The target is a heat-inducible protein from Fusobacterium, or possibly one domain of it.

Target sequence: MKKIILSITILISLIGCTNLEKKEESLPQTINSVVELINVEYNLVNIFPDQGLTLGFDENGRIFGYSGLNRFFGRAEIINGSIKIVSLSSTRMGGSREDLIREDQYLTLLKSMTKIQKENENLVLSNEKEEQLIFSVK

Starting nanobody, numbered sequentially along the chain: QVQLVESGGGLVQAGGSLRLSCAASGISFSNSIMAWYRQDPGKQRALVARIFTKGSAVYDDSVKGRFTISRDNAKNTVHLQMNSLKPEDTAVYYCNAQPINSVPQYWGQGTQVTVSS

Here is the predicted structure of the unmutated complex.
């Protein structure tokens, strides 16, 4: 309580002294404002649509899903429709070379995403190369 | 070569209607997710509507109930029927194609829609 109140007062003073009033400050965004369904795995539908690939979010910015052979989990930061995958780990099950390559391609695309938006029941991630991952609940 | 050619834009009074069309070539149209985006000056393109390969559609909340996206796989065209147009619908409208199992997506040249009050 005291730190929050003091931080608001100091921020106002510092903004006045540092002339930060010219720039909009980015604030953390709740996951629910960008992801319609929390703790639900969305199905990837535009890239490798028959492979059961998924992505889900919890309310705290954790991500999770299935990448073709393995379960993955990690953390994402979401601010004003921008996303950054800050960590990603997976289980280490083996499989065919083709499955391992596809898994790496999906996770590489996922880690490259910089924008996120909801489309009613769907979720769309995209990057600066205009590549996108389109997810549907089902 | 992928080509998406929009048509049907123009000037219309508030409350009026327009129908946008996009003719696609150089892709497997029936296996492509199609969309309409719009762009205000100085802003990024924003989704208006998306239609999936099986015909289901999603809409931005600001156009839901007024706009309808449709596709004709026999003619390789996607359409946006825009009813009850408002001045805030004024934008350049872009056709977009996302072929299934394709990392690239494709864009048309855009067509201007201007809604006067």
């Amino acid at each position: 309580m005291k730190k929050i109140i003091l931080s608001i007062t100091i921020l106002i003073s510092l903004i006045g002294c540092t002339n930060l009033e010219k720039k909009e400050e980015s604030l953390p965004q709740t996951i629910n404002s960008v992801v319609e369904l929390i703790n639900v795995e969305y199905n990837l539908v535009n890239i490798f649509p028959d492979q059961g690939l998924t992505l889900g979010f919890d309310e705290n910015g954790r991500i999770f899903g299935y990448s073709g052979l393995n379960r993955f989990f990690g953390r994402a930061e979401i601010i004003n429709g921008s996303i950054k995958i800050v960590s990603l780990s997976s289980t280490r099950m083996g499989g065919s070379r083709e499955d391992l390559i596809r898994e790496d391609q999906y996770l590489t695309l996922l880690k490259s995403m910089t924008k996120i938006q909801k489309e009613n029941e769907n979720l769309v991630l995209s990057n600066e190369k205009e590549e996108q991952l389109i997810f549907s609940v089902k | 070569q992928v080509q998406l050619v929009e048509s049907g834009g123009g000037l219309v009074q508030a409350g009026g209607s327009l129908r946008l069309s996009c003719a696609a070539s150089g892709i497997s149209f029936s296996n492509s997710i199609m969309a309409w985006y719009r762009q205000d000056p100085g802003k990024q393109r924003a989704l208006v509507a998306r239609i999936f390969t099986k015909g289901s559609a999603v809409y931005d909340d600001s156009v839901k109930g007024r706009f309808t996206i449709s596709r004709d796989n026999a003619k390789n065209t996607v359409h946006l029927q825009m009813n009850s147009l408002k001045p805030e619908d004024t934008a350049v409208y872009y056709c977009n194609a996302q072929p299934i199992n394709s990392v690239p997506q494709y864009w048309g040249q855009g067509t201007q829609v201007t809604v006067s009050s």

All structures and binding outcomes here are computed predictions, and none has been tested by experiment.

What does Asn101Ile do in the nanobody's CDR3? Predicted binding is reduced relative to the parent, the best design so far. Asn101 makes a backbone-to-backbone hydrogen bond with target Asn46 and also bonds to the backbone of target Phe48. The variant cannot be placed reliably, perhaps because isoleucine, which branches close to the main chain, suits this loop's shape poorly.

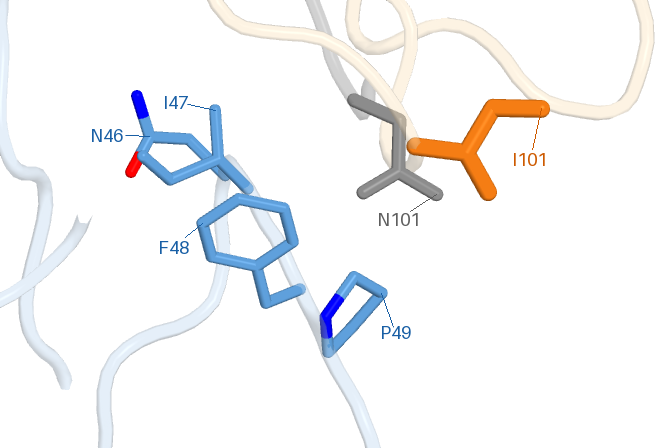
Asn101Ile beside target Asn46 and Phe48, with the old side chain in gray, the new one in orange and target residues in blue. Only one of the repeated predictions is pictured each time, with dashes for its possible hydrogen bonds; the text counts only contacts that most of the models share.

How does Arg50Asn in CDR2 compare? It ranks worse than the starting design, which remains the parent. Arg50 forms a salt bridge with Glu119 on a target strand. Asparagine is shorter and neutral, which probably explains why no dependable binding mode emerges.

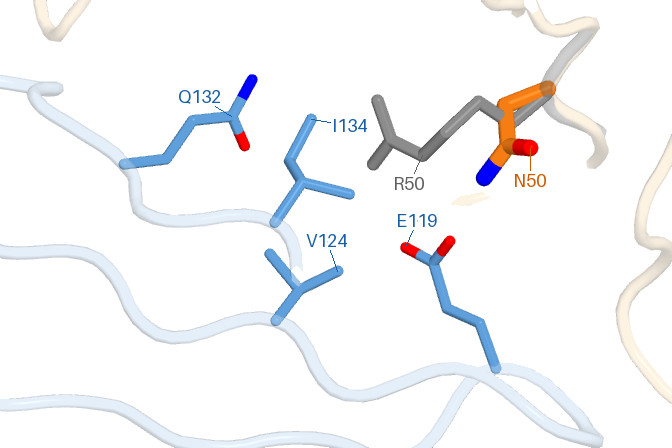
Arg50Asn laid onto the parent's pose, near target Glu119, Val124, Gln132 and Ile134.

What about Val58Thr, also in CDR2? This variant is predicted to bind more tightly and becomes the parent. Val58 only grazes the target, whereas Thr58 hydrogen-bonds to target Asn120 and Glu121. Threonine keeps valine's shape and adds a hydroxyl, which seems to suit this polar loop. Binder Tyr37 also settles against target Glu119, and Arg50 gains a bond to target Asn122, though Gln105 loses one to the target's Glu130 backbone.

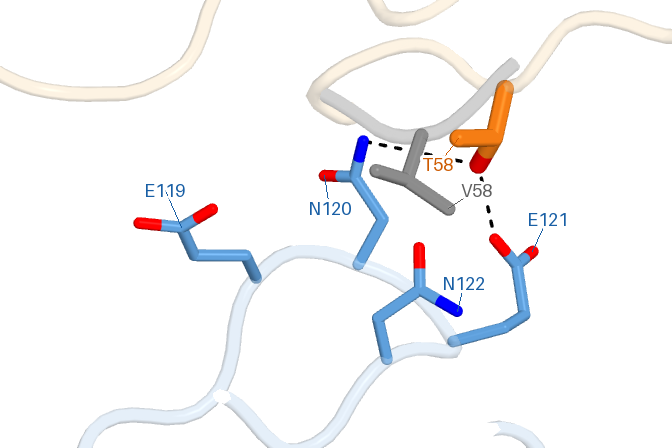
Val58Thr beside target Glu119, Asn120, Glu121 and Asn122.

How does Phe52Leu + Pro104Asn, spanning CDR2 and CDR3, fare? Predicted binding is reduced, and neither substitution is kept. Phe52 lightly brushes target Val45 and Asn122, and Leu52 only Asn122. Asn104 gives up proline's faint contact with target Glu130. Despite some gains elsewhere, binder Tyr37 loses target Glu119 and Arg50 loses its bond to Asn122. These indirect losses may matter, but cannot be assigned to either substitution.

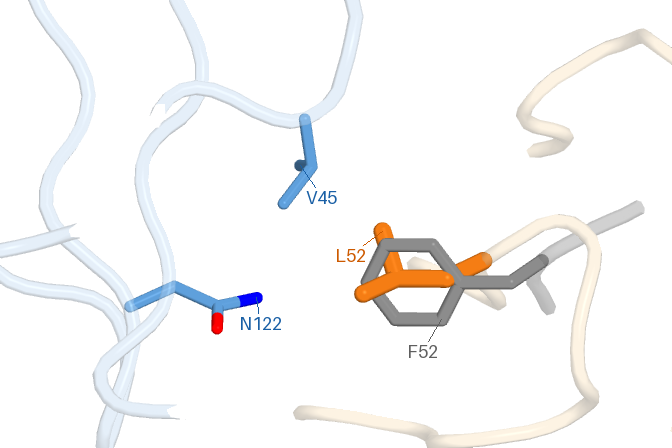
Phe52Leu near target Val45 and Asn122.

What happens with Tyr59Ser in CDR2 and Gln98His in CDR3 together? Tyr59Ser + Gln98His ranks far worse, with no trustworthy placement. In the parent, Tyr59 bonds to target Asn120 through its backbone, while Gln98 rests against target Asn46, Gln132 and Ile134 and hydrogen-bonds to Gln132. A rigid histidine ring may not reproduce that fit, though losing the tyrosine ring could also be responsible.

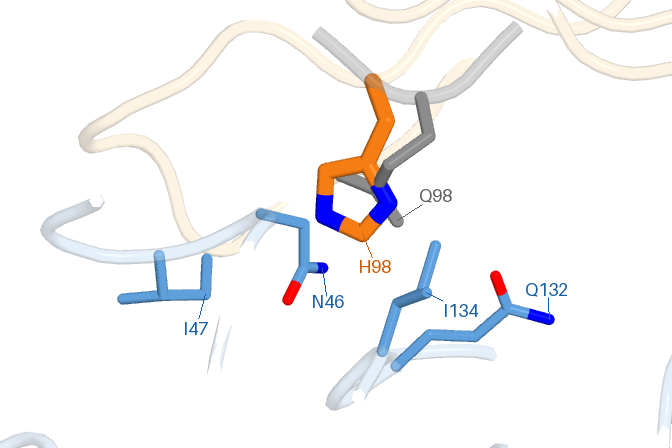
Gln98His among target Asn46, Ile47, Gln132 and Ile134.

What is the effect of Gln105Asp in CDR3? The variant is predicted to bind much more weakly, and its position on the target is uncertain. Gln105 lies against target Glu130 and Gln132, hydrogen-bonding to both, including a main-chain bond with Glu130. Aspartate shortens the side chain and brings a negative charge toward an acidic strand, where repulsion is plausible.

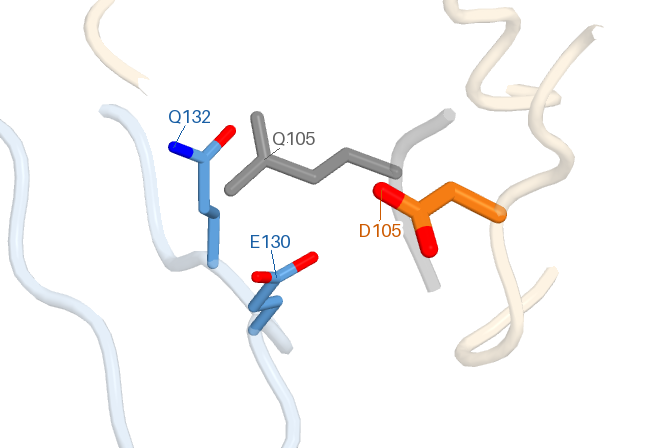
Gln105Asp beside target Glu130 and Gln132.

How does Thr58Ala + Gln105Pro compare with the parent? It ranks worse and is set aside. Ala58 lacks the hydroxyl and loses the bonds to target Asn120 and Glu121. Pro105 sits against target Glu130 but makes none of glutamine's hydrogen bonds. The nanobody shifts, Tyr37 leaves target Glu119, and Arg50 loses its bond to target Asn122. This pairing cannot show what each substitution contributes.

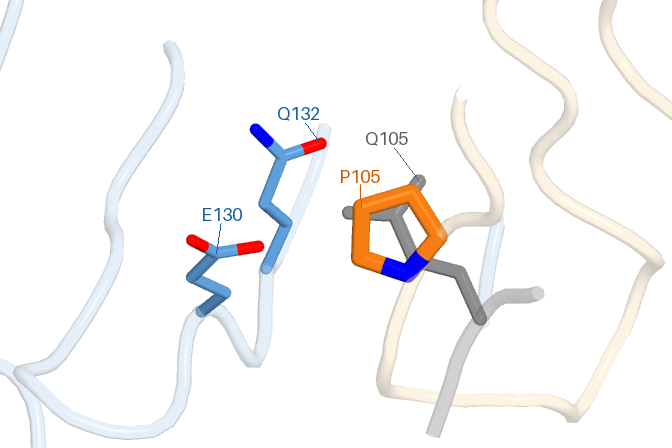
Gln105Pro near target Glu130 and Gln132.

What comes of Arg50Asn + Ile100Tyr, in CDR2 and CDR3? Predicted binding is greatly reduced, leaving no convincing pose. Arg50 had supplied the salt bridge to target Glu119 and a bond to Asn122, while Ile100 had nestled against target Asn46 and Pro49. Tyrosine might crowd that loop, but Arg50Asn already ranked worse alone, so tyrosine's own effect is unknown.

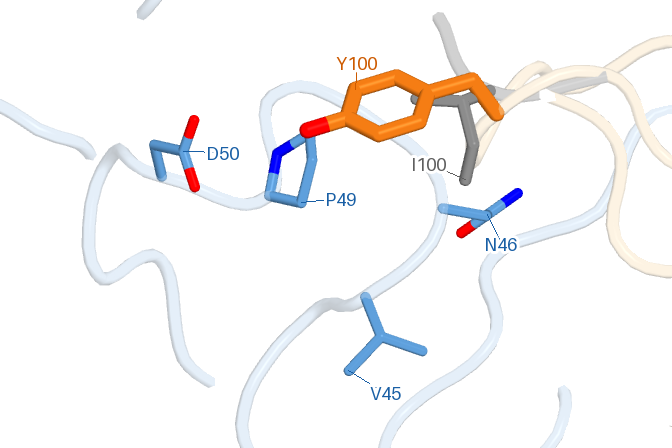
Ile100Tyr laid onto the parent's pose, near target Val45, Asn46, Pro49 and Asp50.

What does Asn101Thr do in CDR3? It ranks far worse, and no reliable complex is predicted to replace the one in which Asn101 bonds to target Asn46 and Phe48. Threonine is polar, so polarity alone appears insufficient. Like isoleucine, it branches at its first side-chain carbon, which may restrict the backbone unfavorably.

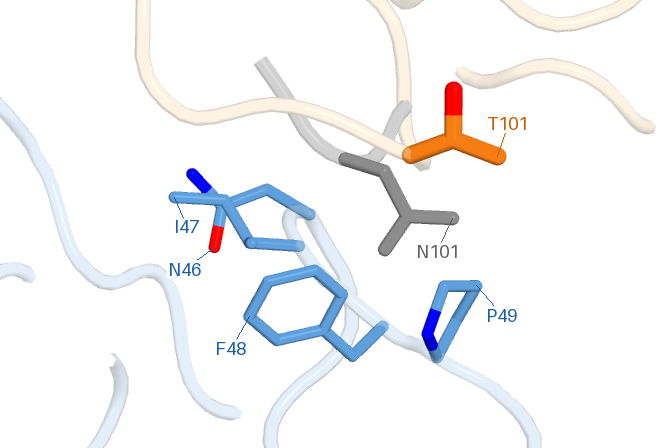
Asn101Thr beside target Asn46, Ile47, Phe48 and Pro49.

How does Gln105Lys fare? This variant is predicted to bind far more weakly and finds no well-defined position. Lysine might seem a natural partner for target Glu130, but it cannot both donate and accept side-chain hydrogen bonds as Gln105 can beside Glu130 and Gln132. Together with the aspartate result, this suggests that the site tolerates either charge poorly.

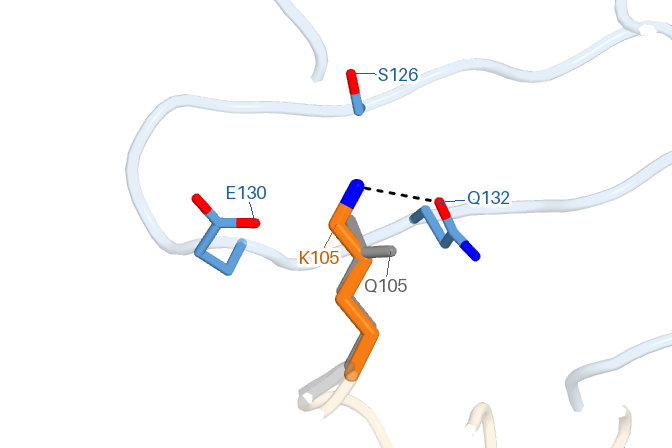
Gln105Lys near target Ser126, Glu130 and Gln132.

What about the neighboring substitution Pro104Ile? Predicted binding is improved, and the variant becomes the parent. Pro104 hardly reaches target Glu130, and Ile104 is just as loosely in touch with Glu131. The larger changes are nearby: binder Val103 gains contact with target Ile47 and a main-chain bond with Gln132, while Trp107 loses its bond to Glu130 and Gln105 rearranges its contacts there. Removing proline's ring may let CDR3 align better with the target strand.

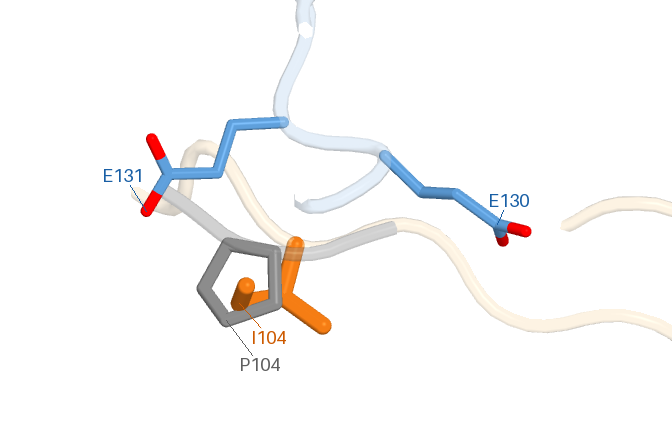
Pro104Ile beside target Glu130 and Glu131.

What does Gln105Pro do alone on this parent? It ranks better and is carried forward. Gln105's hydrogen bonds to target Gln132 and the Glu130 backbone disappear, as do Gln98's contacts with Gln132. Pro105 still leans on Gln132, and the pose shifts, with Ile104 now pressing against target Glu131. Neutral, rigid proline may steady the loop. Its earlier appearance came with Ala58 and Pro104, so context probably matters.

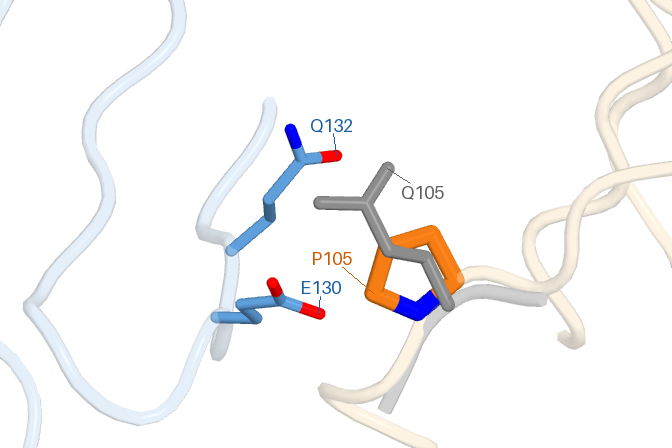
Gln105Pro beside target Glu130 and Gln132.

How does Ala57Thr + Asn101Gly, in CDR2 and CDR3, compare? The variant is predicted to bind more tightly, and both substitutions enter the parent. Neither residue at 57 makes lasting target contact. Gly101 keeps the main-chain bond with target Asn46 but loses the bond to Phe48. New hydrogen bonds join binder Asp61 to target Asn120, Gln98 to Gln132, and the Ser102 backbone to Asn46. Glycine's flexibility could help, but neither substitution is tested alone.

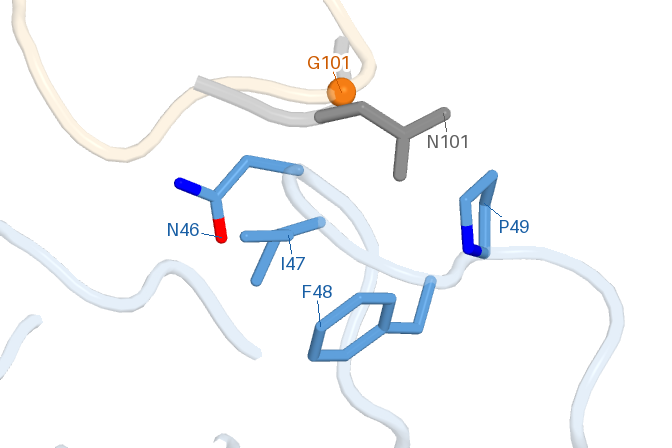
Asn101Gly beside target Asn46, Ile47, Phe48 and Pro49.

What follows from Gly101Thr? Predicted binding is sharply reduced. Glycine's main-chain bond with target Asn46 dwindles to a faint contact, and the new bonds from binder Ser102 and Asp61 vanish. Glycine and asparagine readily adopt backbone angles that threonine and isoleucine resist, which could explain all the results at 101.

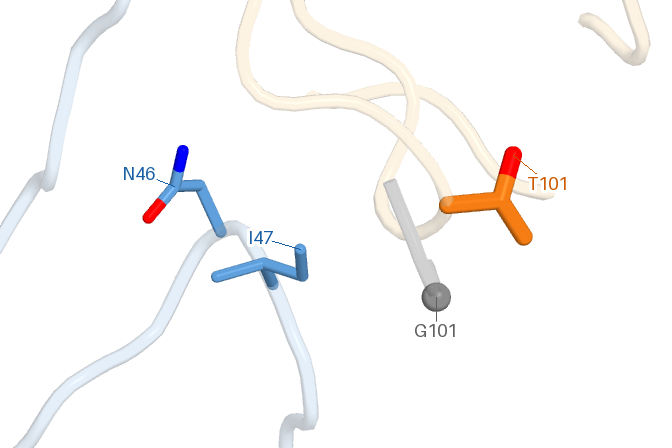
Gly101Thr near target Asn46 and Ile47.

How does Pro105Asp fare? It ranks far worse. Where proline rests on target Gln132, aspartate scarcely meets it. The nanobody moves, losing the bonds from Asp61 to target Asn120 and from Gln98 to Gln132. Negative charge near target Glu130 again looks unfavorable, and proline's rigidity is gone too.

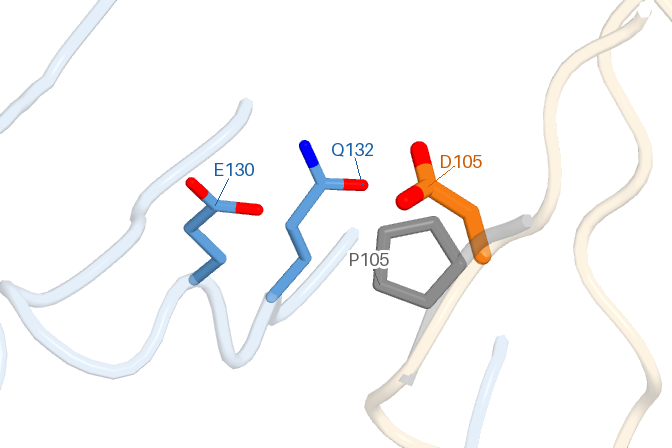
Pro105Asp near target Glu130 and Gln132.

What is the effect of Val103Leu in CDR3? Predicted binding is essentially unchanged, so the parent stays. Like valine, leucine contacts target Ile47, Glu131 and the helix residue Leu109, and keeps the main-chain bond with Gln132. Binder Gln98 and Ser102 each lose a hydrogen bond, but this partly hydrophobic patch seems to accommodate either side chain.

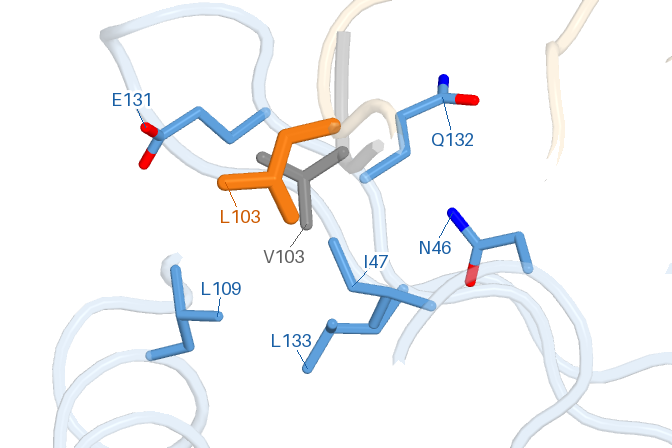
Val103Leu among target Ile47, Leu109, Glu131 and Gln132.

And what of Val103Gly? This variant is predicted to bind much more weakly. The main-chain bond with target Gln132 survives, but the contacts with Ile47, Leu109 and Glu131 disappear. Binder Asp61, Gln98 and Ser102 also lose bonds, although Thr58 gains one to target Asn120. A hydrophobic side chain here probably anchors the loop.

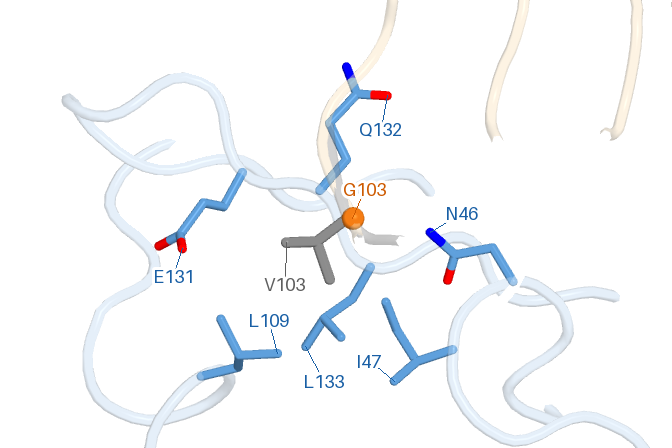
Val103Gly among target Ile47, Leu109, Glu131 and Gln132.

The best design overall carries Ala57Thr + Val58Thr + Asn101Gly + Pro104Ile + Gln105Pro. It ranks far better than the start, and its interface is predicted with confidence.

Its sequence is: QVQLVESGGGLVQAGGSLRLSCAASGISFSNSIMAWYRQDPGKQRALVARIFTKGSTTYDDSVKGRFTISRDNAKNTVHLQMNSLKPEDTAVYYCNAQPIGSVIPYWGQGTQVTVSS

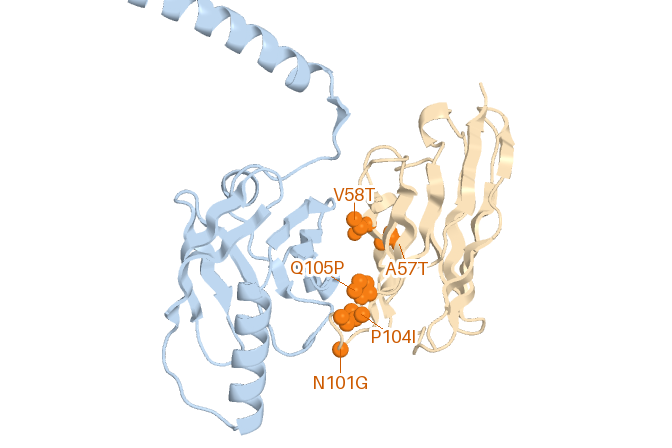
The whole final complex, with the target in pale blue, the binder in pale orange and side chains that differ from the start as orange spheres.

The predictions favor a binder that holds two regions of this target. Around target Glu119 to Asn122, they favor polar partners: Arg50 for the salt bridge and the small hydroxyl-bearing Thr58, which in the final model bonds to Asn122. Binder Tyr37, Leu47, Asp61 and the Tyr59 backbone add supporting contacts.

Between the target's Asn46 loop and its Glu131–Gln132 strand, they favor a CDR3 that combines main-chain hydrogen bonds with close packing. That means valine or leucine at 103 against target Ile47 and Leu109, glycine or asparagine at 101, and isoleucine at 104 followed by proline at 105. Gln98 and Ile100 also contact the target, though neither is varied alone.

The predictions disfavor replacing Arg50 with asparagine, putting threonine or isoleucine at 101, removing the side chain at 103, and placing either charge at 105, even when a nearby target glutamate seems to invite a positive one.